# Mutations in a minibinder against gamma-glutamylcyclotransferase

The target is gamma-glutamylcyclotransferase from Neopterygii.

Target sequence: LVRSMDDNIEIHTFLYFAYGSNLLKERLQLKNPSASIHCVARLKDYKLIFGNYKGLASDRWHGGVATIENSPADEVWGVVWRMNVADLESLDSQENVRLGAYSPVEVNVKTRGQELNCRTYIMNSCIYAPPSPQYLKVTHLLLHSFPPPFYLSLYHTLNVVNESGALYGYTVEDEEKCK

Starting binder sequence: NEPYDAEDFRLLRAFIPQIFIQLTEKFAMYANENPEISVDDEADRAYLRSLAMSAFMEFFGEFMLYLEEERRERRRRQ

Predicted starting complex, target first:
Amino acid sequence: LVRSMDDNIEIHTFLYFAYGSNLLKERLQLKNPSASIHCVARLKDYKLIFGNYKGLASDRWHGGVATIENSPADEVWGVVWRMNVADLESLDSQENVRLGAYSPVEVNVKTRGQELNCRTYIMNSCIYAPPSPQYLKVTHLLLHSFPPPFYLSLYHTLNVVNESGALYGYTVEDEEKCK
Amino acid sequence: NEPYDAEDFRLLRAFIPQIFIQLTEKFAMYANENPEISVDDEADRAYLRSLAMSAFMEFFGEFMLYLEEERRERRRRQ
Repeated sequence: LVRSMDDNIEIHTFLYFAYGSNLLKERLQLKNPSASIHCVARLKDYKLIFGNYKGLASDRWHGGVATIENSPADEVWGVVWRMNVADLESLDSQENVRLGAYSPVEVNVKTRGQELNCRTYIMNSCIYAPPSPQYLKVTHLLLHSFPPPFYLSLYHTLNVVNESGALYGYTVEDEEKCK
Repeated sequence: NEPYDAEDFRLLRAFIPQIFIQLTEKFAMYANENPEISVDDEADRAYLRSLAMSAFMEFFGEFMLYLEEERRERRRRQ
């Protein structure tokens, strides 16, 4: 029951908070051409973790994928996209909602003195697993692409990841001493 | 403009690594889903690096807008 000749055409949009695979603008827009960056935001009382749905890692990836879980006093940074409602089913399909791996969740994120209600996706039945070896190879590639002031911040983050796999033993204090 | 202070660096230290981790996962999964792309091939590494840096710089720009507003709000409260 579609009315293409209604006298008032309105484009309906929603906000999507991305903290993982949909941060890459070119890939998100290939399947969701309406997507545009609205802002950067933080989600309070959640933390970023790595894991797999029911502990089942793919035989090519061999590692956890990013998701979030409730964690008081922690926070997750991400990007808020504005998207047309017409792209909602495509976004859900990308997140395997129909197969039960991820569930859509509405969250309130904080940005520039306001709160925004956003759709995001959280892995169901997540079993913790460290990032894959391929993730670690890409980490090494990208560490040397950034200006030197970012190294200290990157090493701090790598200590959080390293707690799961012991790949990097450095701390922010250790890196500051070395320089 | 005021010099950046300890709170500004705290926000930077929270944002940059999380976005870096998330971008790294995205590109590693992208390479894994596209067998013609290999992180061991020099041309493919250069391509992935260029895409990642472009995306990072865009998000960093948005973060700087966030940071400047936080700095302005702190000054108003004082």

All structures and effects on binding described here are computed, not measured.

## Asn32Asp and Met53Ser

In the starting binder, Asn32 of helix 1 rests against target Arg60 and Trp61, and Met53 of helix 2 against target Ser145 and Phe146. Changing them to aspartate and serine is computed to be neutral, so the starting design remains the current lead. Asp32 forms a salt bridge with Arg60 but leaves Trp61, Ser53 has no stable contact, and the binder shifts. The new charge pair may offset the lost packing.

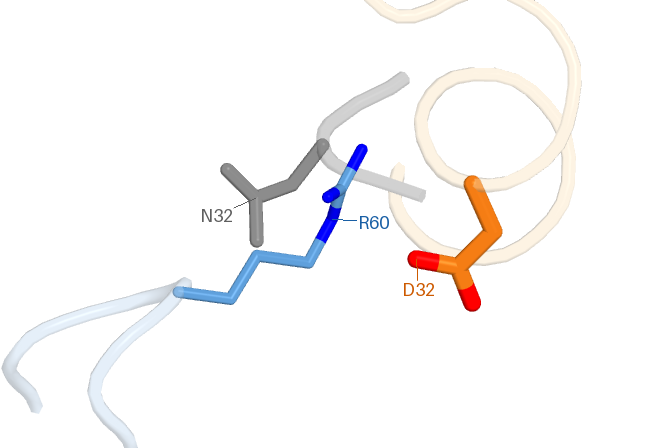
Asn32Asp beside target Arg60, with the old binder overlaid on the new pose, the old side chain gray, the new one orange and the target blue. The close-ups each come from a single predicted structure, whose polar contacts are dashed; only those that persist from model to model count as bonds in the text.

## Phe15Leu

Leucine replaces Phe15, a helix 1 residue that lies against target Val40 and Trp77. The mutation is computed to be unfavorable. The candidate cannot be placed reliably on the target, but a plausible cause is that leucine lacks the broad aromatic face that suits a tryptophan neighbor.

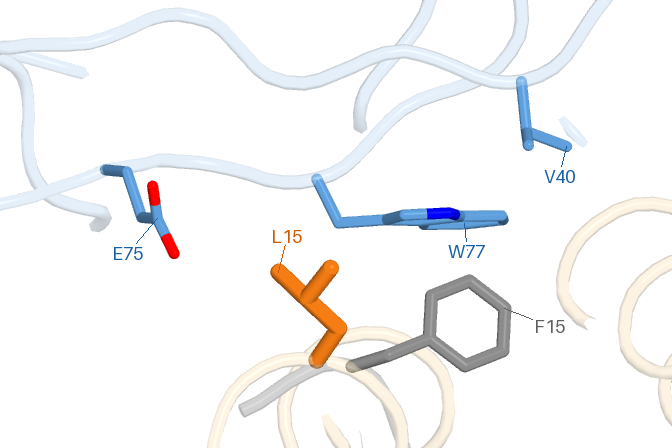
Phe15Leu with target Val40, Glu75 and Trp77.

## Phe20Pro and Ala28Leu

In helix 1, binder Phe20 meets target Thr139, Leu142, Leu143, Phe146 and Leu154, while binder Ala28 meets target Trp61, Gln134 and Val138. Introducing proline and leucine, respectively, is computed to be unfavorable and leaves the binding mode uncertain. Proline may distort the helix or leucine may crowd its site; the effects cannot be separated.

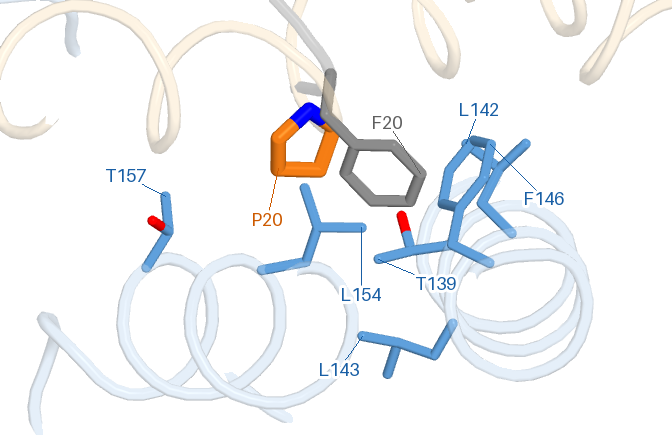
Phe20Pro among target Leu142, Leu143, Phe146 and Leu154.

## Phe15Val and Phe63Met

Binder Phe15 and Phe63 reach target Trp77 from different helices, and Phe15 also touches target Val40. The candidate with valine and methionine in their places is computed to be unfavorable. No dependable complex emerges. Loss of aromatic packing is a likely cause, as with Phe15Leu, though the share due to Met63 is unknown.

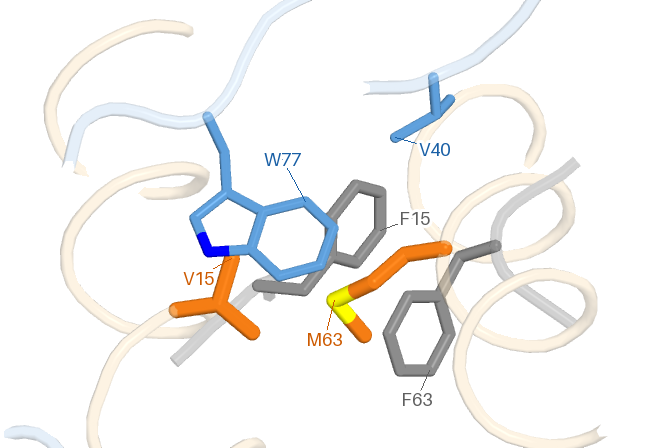
Phe15Val and Phe63Met with target Val40 and Trp77.

## Arg13Pro and Phe63Asp

Binder Arg13, which has no lasting target contact, becomes proline, and binder Phe63, next to target Trp77, becomes aspartate. Together they are computed to be unfavorable, with no trustworthy placement. Proline within helix 1, a charge at a hydrophobic contact, or both could be responsible.

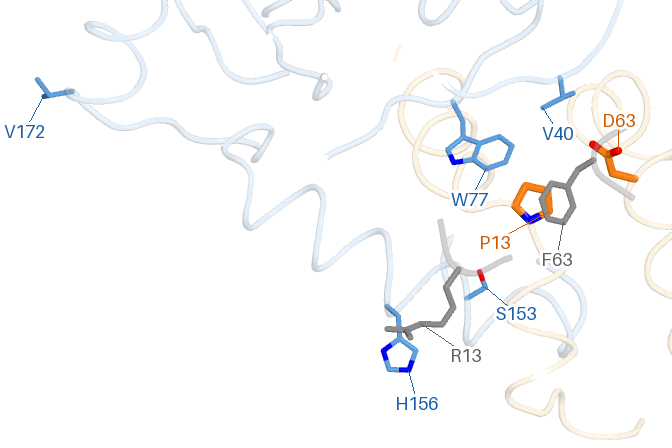
Arg13Pro and Phe63Asp with target Val40, Trp77, Ser153, His156 and Val172.

## Thr24His and Glu73Gln

Binder Thr24 in helix 1 touches target Tyr135, Val138 and Thr139, whereas binder Glu73 in helix 2 has no steady partner. The computed effect of histidine and glutamine at these positions is neutral. His24 keeps only Tyr135 and Gln73 grazes target Gly113. Binder Phe27 picks up Val138, perhaps compensating.

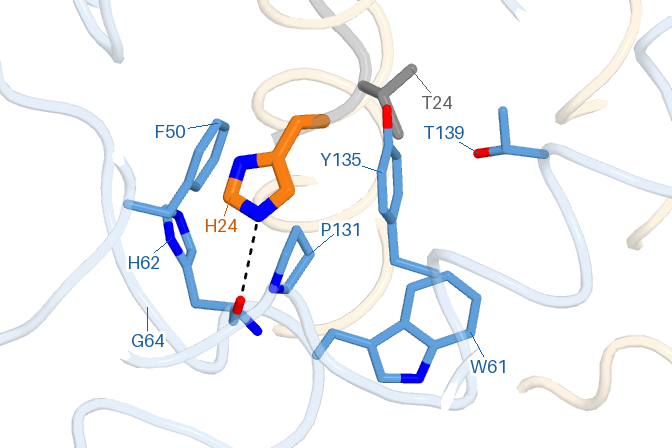
Thr24His near target Phe50, Trp61, Tyr135 and Thr139.

## Arg45Gln

Still on the starting design, glutamine replaces Arg45, which leans from helix 2 onto target Leu141. This mutation is computed to be strongly favorable, and the candidate becomes the current lead. Gln45 touches the same leucine, and binder Arg49 gains a hydrogen bond to that leucine's backbone. Farther away, binder Gln22 moves a hydrogen bond from the backbone of target Tyr19 to that of Gly20, and packing against target Arg27 and Ile37 is reduced. A shorter, uncharged side chain may sit better beside Leu141 and ease repulsion with Arg49, but the contacts do not explain so large a gain.

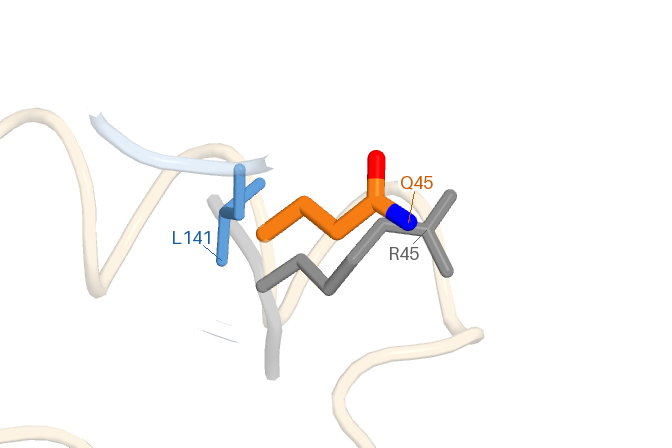
Arg45Gln beside target Leu141.

## Phe20Val

In the current lead, Phe20 covers target Leu142, Leu143 and Phe146. Valine here is computed to be unfavorable. It reaches only target Leu154, which suggests that it is too small for this hydrophobic patch.

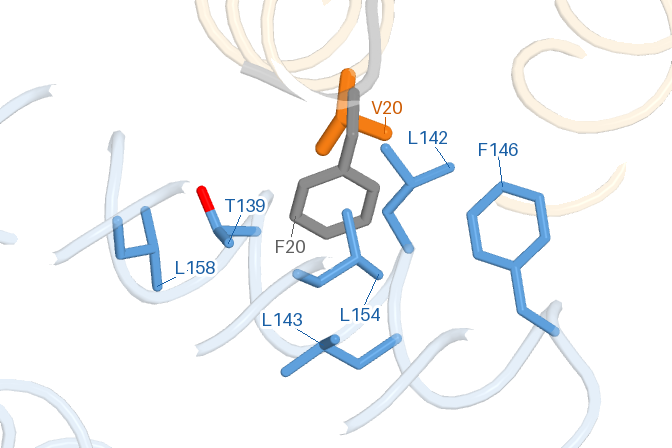
Phe20Val with target Leu142, Leu143, Phe146 and Leu154.

## Ala14Ser and Phe27Ile

Both mutations fall in helix 1, where Ala14 brushes target Glu75 and Trp77, and Phe27 lies on target Leu24. The pair is computed to be favorable and joins Gln45 in the current lead. Ser14 hydrogen-bonds to Glu75 and Trp77, while Ile27 settles against target Val138. A small hydroxyl suits the polar groups at the first site and a branched hydrocarbon suits the second, so either could supply the gain.

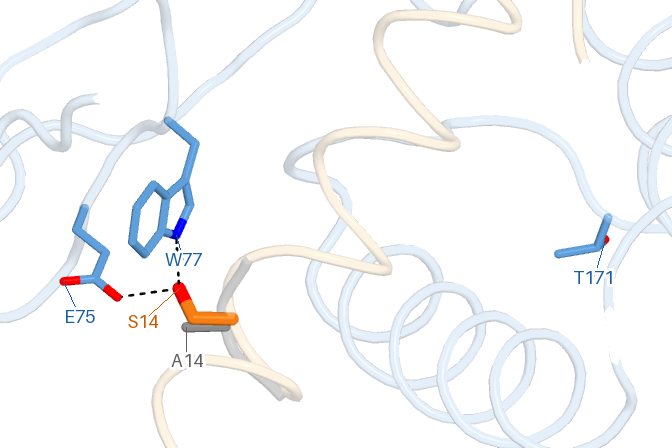
Ala14Ser with target Glu75, Trp77 and Thr171.

## Lys26Ala

Binder Lys26 in helix 1 contacts target Ser21 and Leu24, with its positive charge close to target Arg27. Shortening it to alanine is computed to be favorable, and the mutation is carried forward. Ala26 retains Ser21, and binder Tyr30 now touches Leu24. Relief of charge repulsion is the likely benefit.

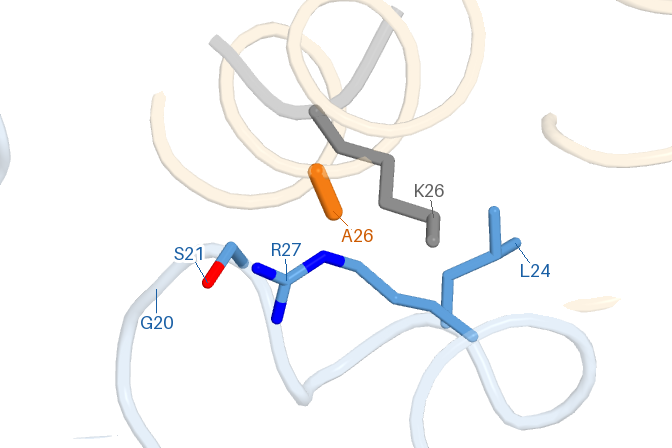
Lys26Ala with target Gly20, Ser21, Leu24 and Arg27.

## Phe20Ile

Binder Phe20 now sits against target Leu142, Leu143 and Phe150. Its replacement by isoleucine is computed to be neutral and is not kept. Ile20 contacts target Phe146 and Leu154 instead. Taken with the valine result, this suggests that hydrophobic bulk matters more here than an aromatic ring.

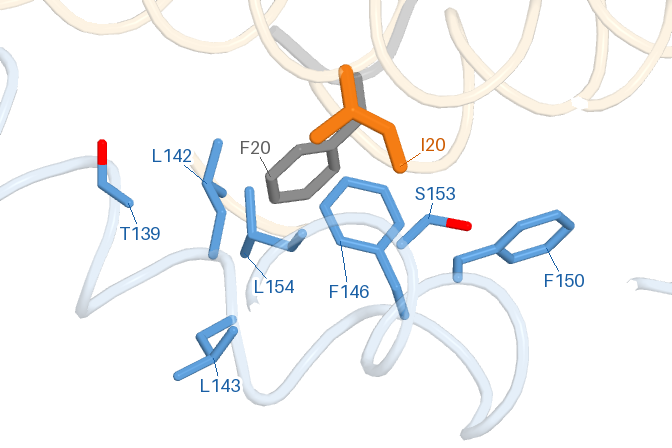
Phe20Ile among target Leu142, Leu143, Phe146, Phe150 and Leu154.

## Gln22Thr

From helix 1, Gln22 hydrogen-bonds to the backbone of target Tyr19 and Trp77 and touches target Tyr19 and Leu23. Threonine is computed to make little difference. It loses those bonds but nestles against target Tyr19 and Leu48, and added packing by binder Gln18, Ile19 and Thr24 may balance the loss.

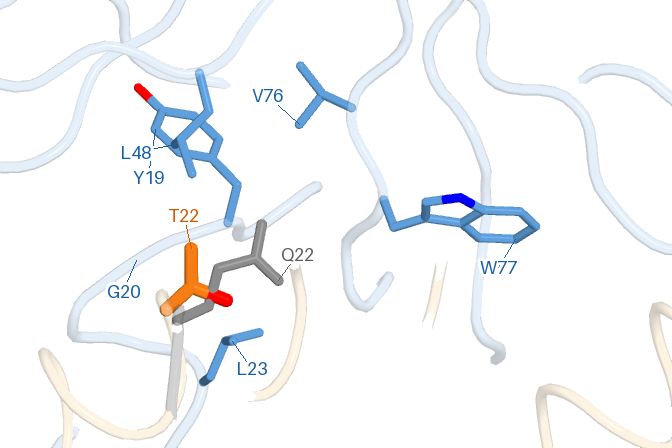
Gln22Thr with target Tyr19, Leu23, Leu48 and Trp77.

## Asn32Gln

This candidate lengthens binder Asn32, which borders target Trp61, to glutamine. The computed outcome is neutral. Gln32 keeps Trp61 and adds packing and a backbone hydrogen bond with target Arg60, so extra contact with this loop appears to bring little.

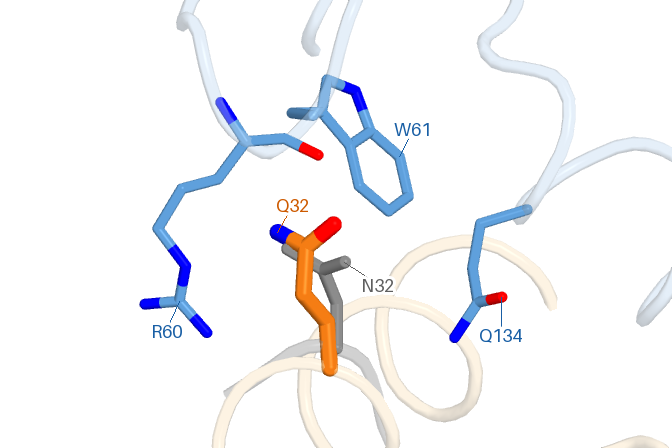
Asn32Gln with target Arg60, Trp61 and Gln134.

## Arg10Glu

Binder Arg10, early in helix 1, forms a salt bridge with target Glu75 but also lies near the like-charged target Arg42. Reversing its charge is computed to be neutral. Glu10 holds no persistent contact, so an attraction and a repulsion probably disappear together.

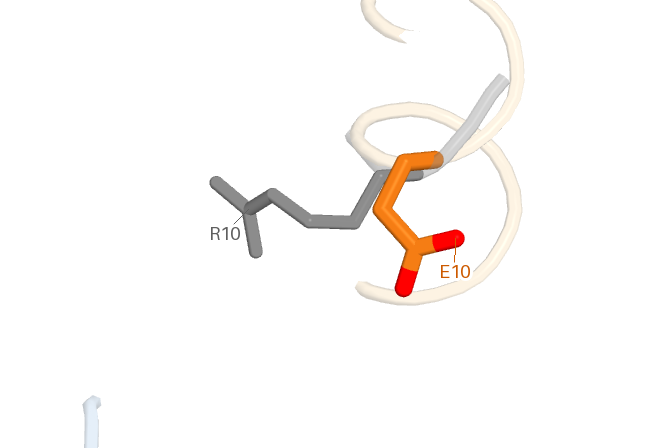
Arg10Glu, with the old binder overlaid on the new pose and no target residue near enough to draw.

## Ile19Leu and Leu23Pro

Binder Ile19 and Leu23, midway along helix 1, each make only glancing contact with the target's Leu23. Mutating them to leucine and proline is computed to be unfavorable. Leu19 has no stable contact, while Pro23 presses on that target leucine. Despite gains along helix 2, binder Phe15 loses target Val40, and binder Phe20 loses target Leu142 and Leu143. Distortion of the helix by proline would fit these losses, although that mutation is not tested alone.

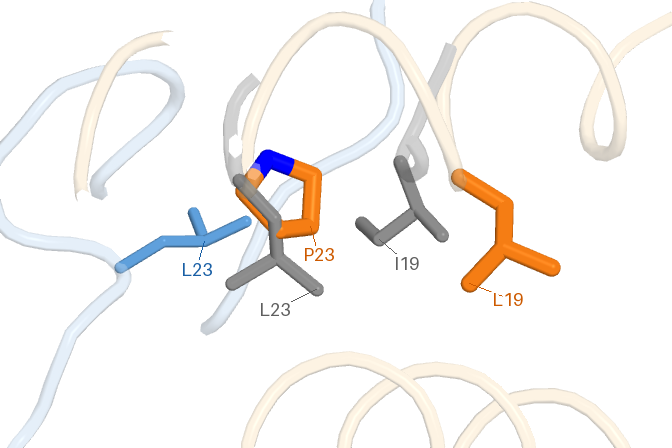
Binder mutations Ile19Leu and Leu23Pro beside target Leu23.

## Glu25Phe and Phe59Tyr

Binder Glu25 in helix 1 hydrogen-bonds to the backbone of target Ser21 and Ala66 and touches target Phe50 and Tyr135. Binder Phe59 in helix 2 lies on target Leu23, Ile37 and Val79. With phenylalanine at 25 and tyrosine at 59, the computed effect is neutral. Phe25 trades its hydrogen bonds for wider packing that includes target Trp61 and Val65, while Tyr59 adds target Val40 and a hydrogen bond to the backbone of target Leu23. The gains and losses may cancel.

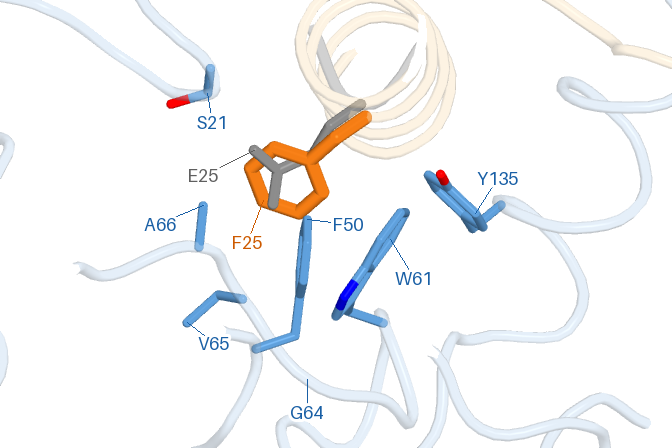
Glu25Phe among target Ser21, Phe50, Trp61, Val65, Ala66 and Tyr135.

## Glu70Val

Valine replaces Glu70, which forms a salt bridge from late in helix 2 to target Lys110. The change is computed to have no clear effect. Val70 does not engage the target, implying that this probably exposed bridge contributes little.

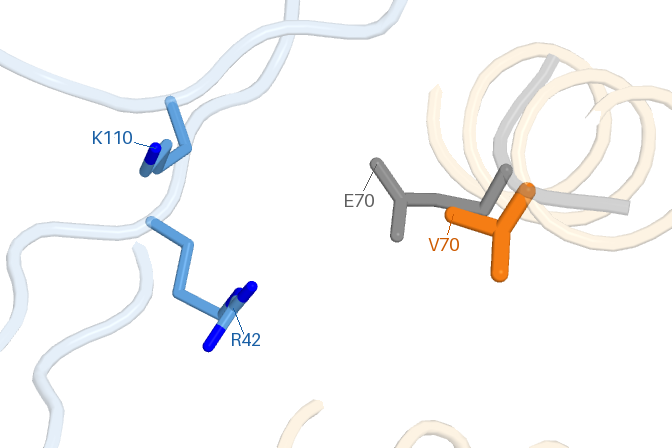
Glu70Val with target Arg42 and Lys110.

## Ile21Arg

Binder Ile21 in helix 1 contacts target Phe50, and its backbone hydrogen-bonds to target Tyr135. Arginine at this position is computed to be neutral, and the current lead stands. Arg21 reaches target Leu167 and Tyr168 instead and hydrogen-bonds to the latter's backbone, which may make up for the lost contacts.

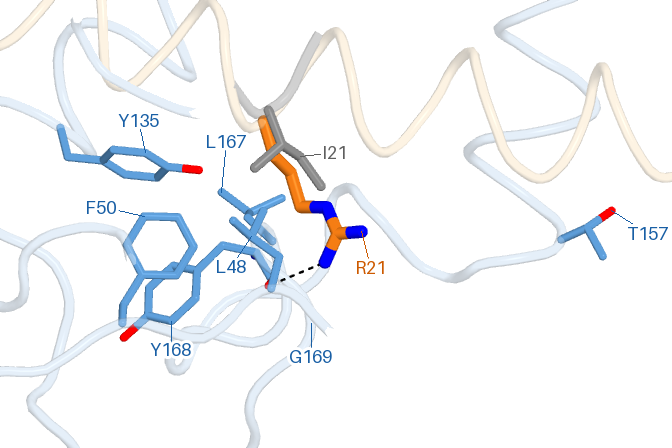
Ile21Arg with target Phe50, Tyr135, Leu167 and Tyr168.

## Ala14Ser, Lys26Ala, Phe27Ile and Arg45Gln together

The best design overall is the Lys26Ala candidate, which also carries Ala14Ser, Phe27Ile and Arg45Gln. Relative to the start, this combination is computed to be strongly favorable, and its interface is predicted with confidence.

Final binder sequence: NEPYDAEDFRLLRSFIPQIFIQLTEAIAMYANENPEISVDDEADQAYLRSLAMSAFMEFFGEFMLYLEEERRERRRRQ

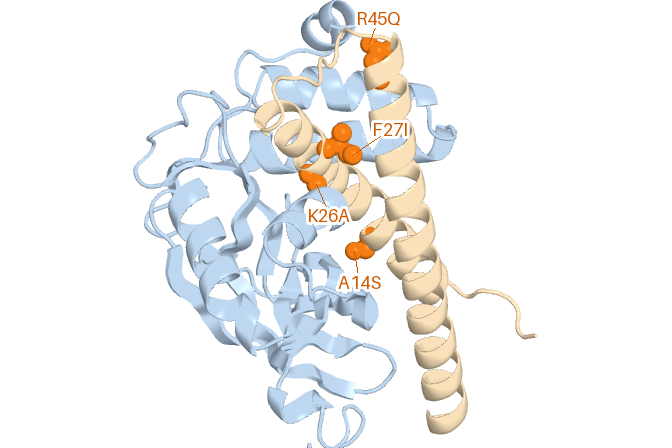
The final complex, with the target pale blue, the binder pale orange and the side chains that differ from the start as orange spheres.

The predictions favor a binder with an unbroken helix 1, supported by helix 2. They favor aromatic Phe15 against target Trp77 and a bulky hydrophobic residue, phenylalanine or isoleucine, at binder position 20. Binder Phe63 also meets Trp77 and is prudent to keep, though it is never changed alone. Binder Gln18, Gln22 and Glu25 supply hydrogen bonds to the target backbone, and packing appears able to substitute at 22 and 25.

The clearest predicted gains come from replacing particular positive residues: glutamine suits binder position 45, beside target Leu141, and alanine suits position 26, near target Arg27. Small, polar Ser14 and aliphatic Ile27 are favored as a pair, while the mutations tried at binder positions 10, 21, 32 and 70 change little. The predictions argue against leucine or valine at 15, valine at 20, a positive charge at 26 and, on the evidence of paired mutations only, proline within helix 1.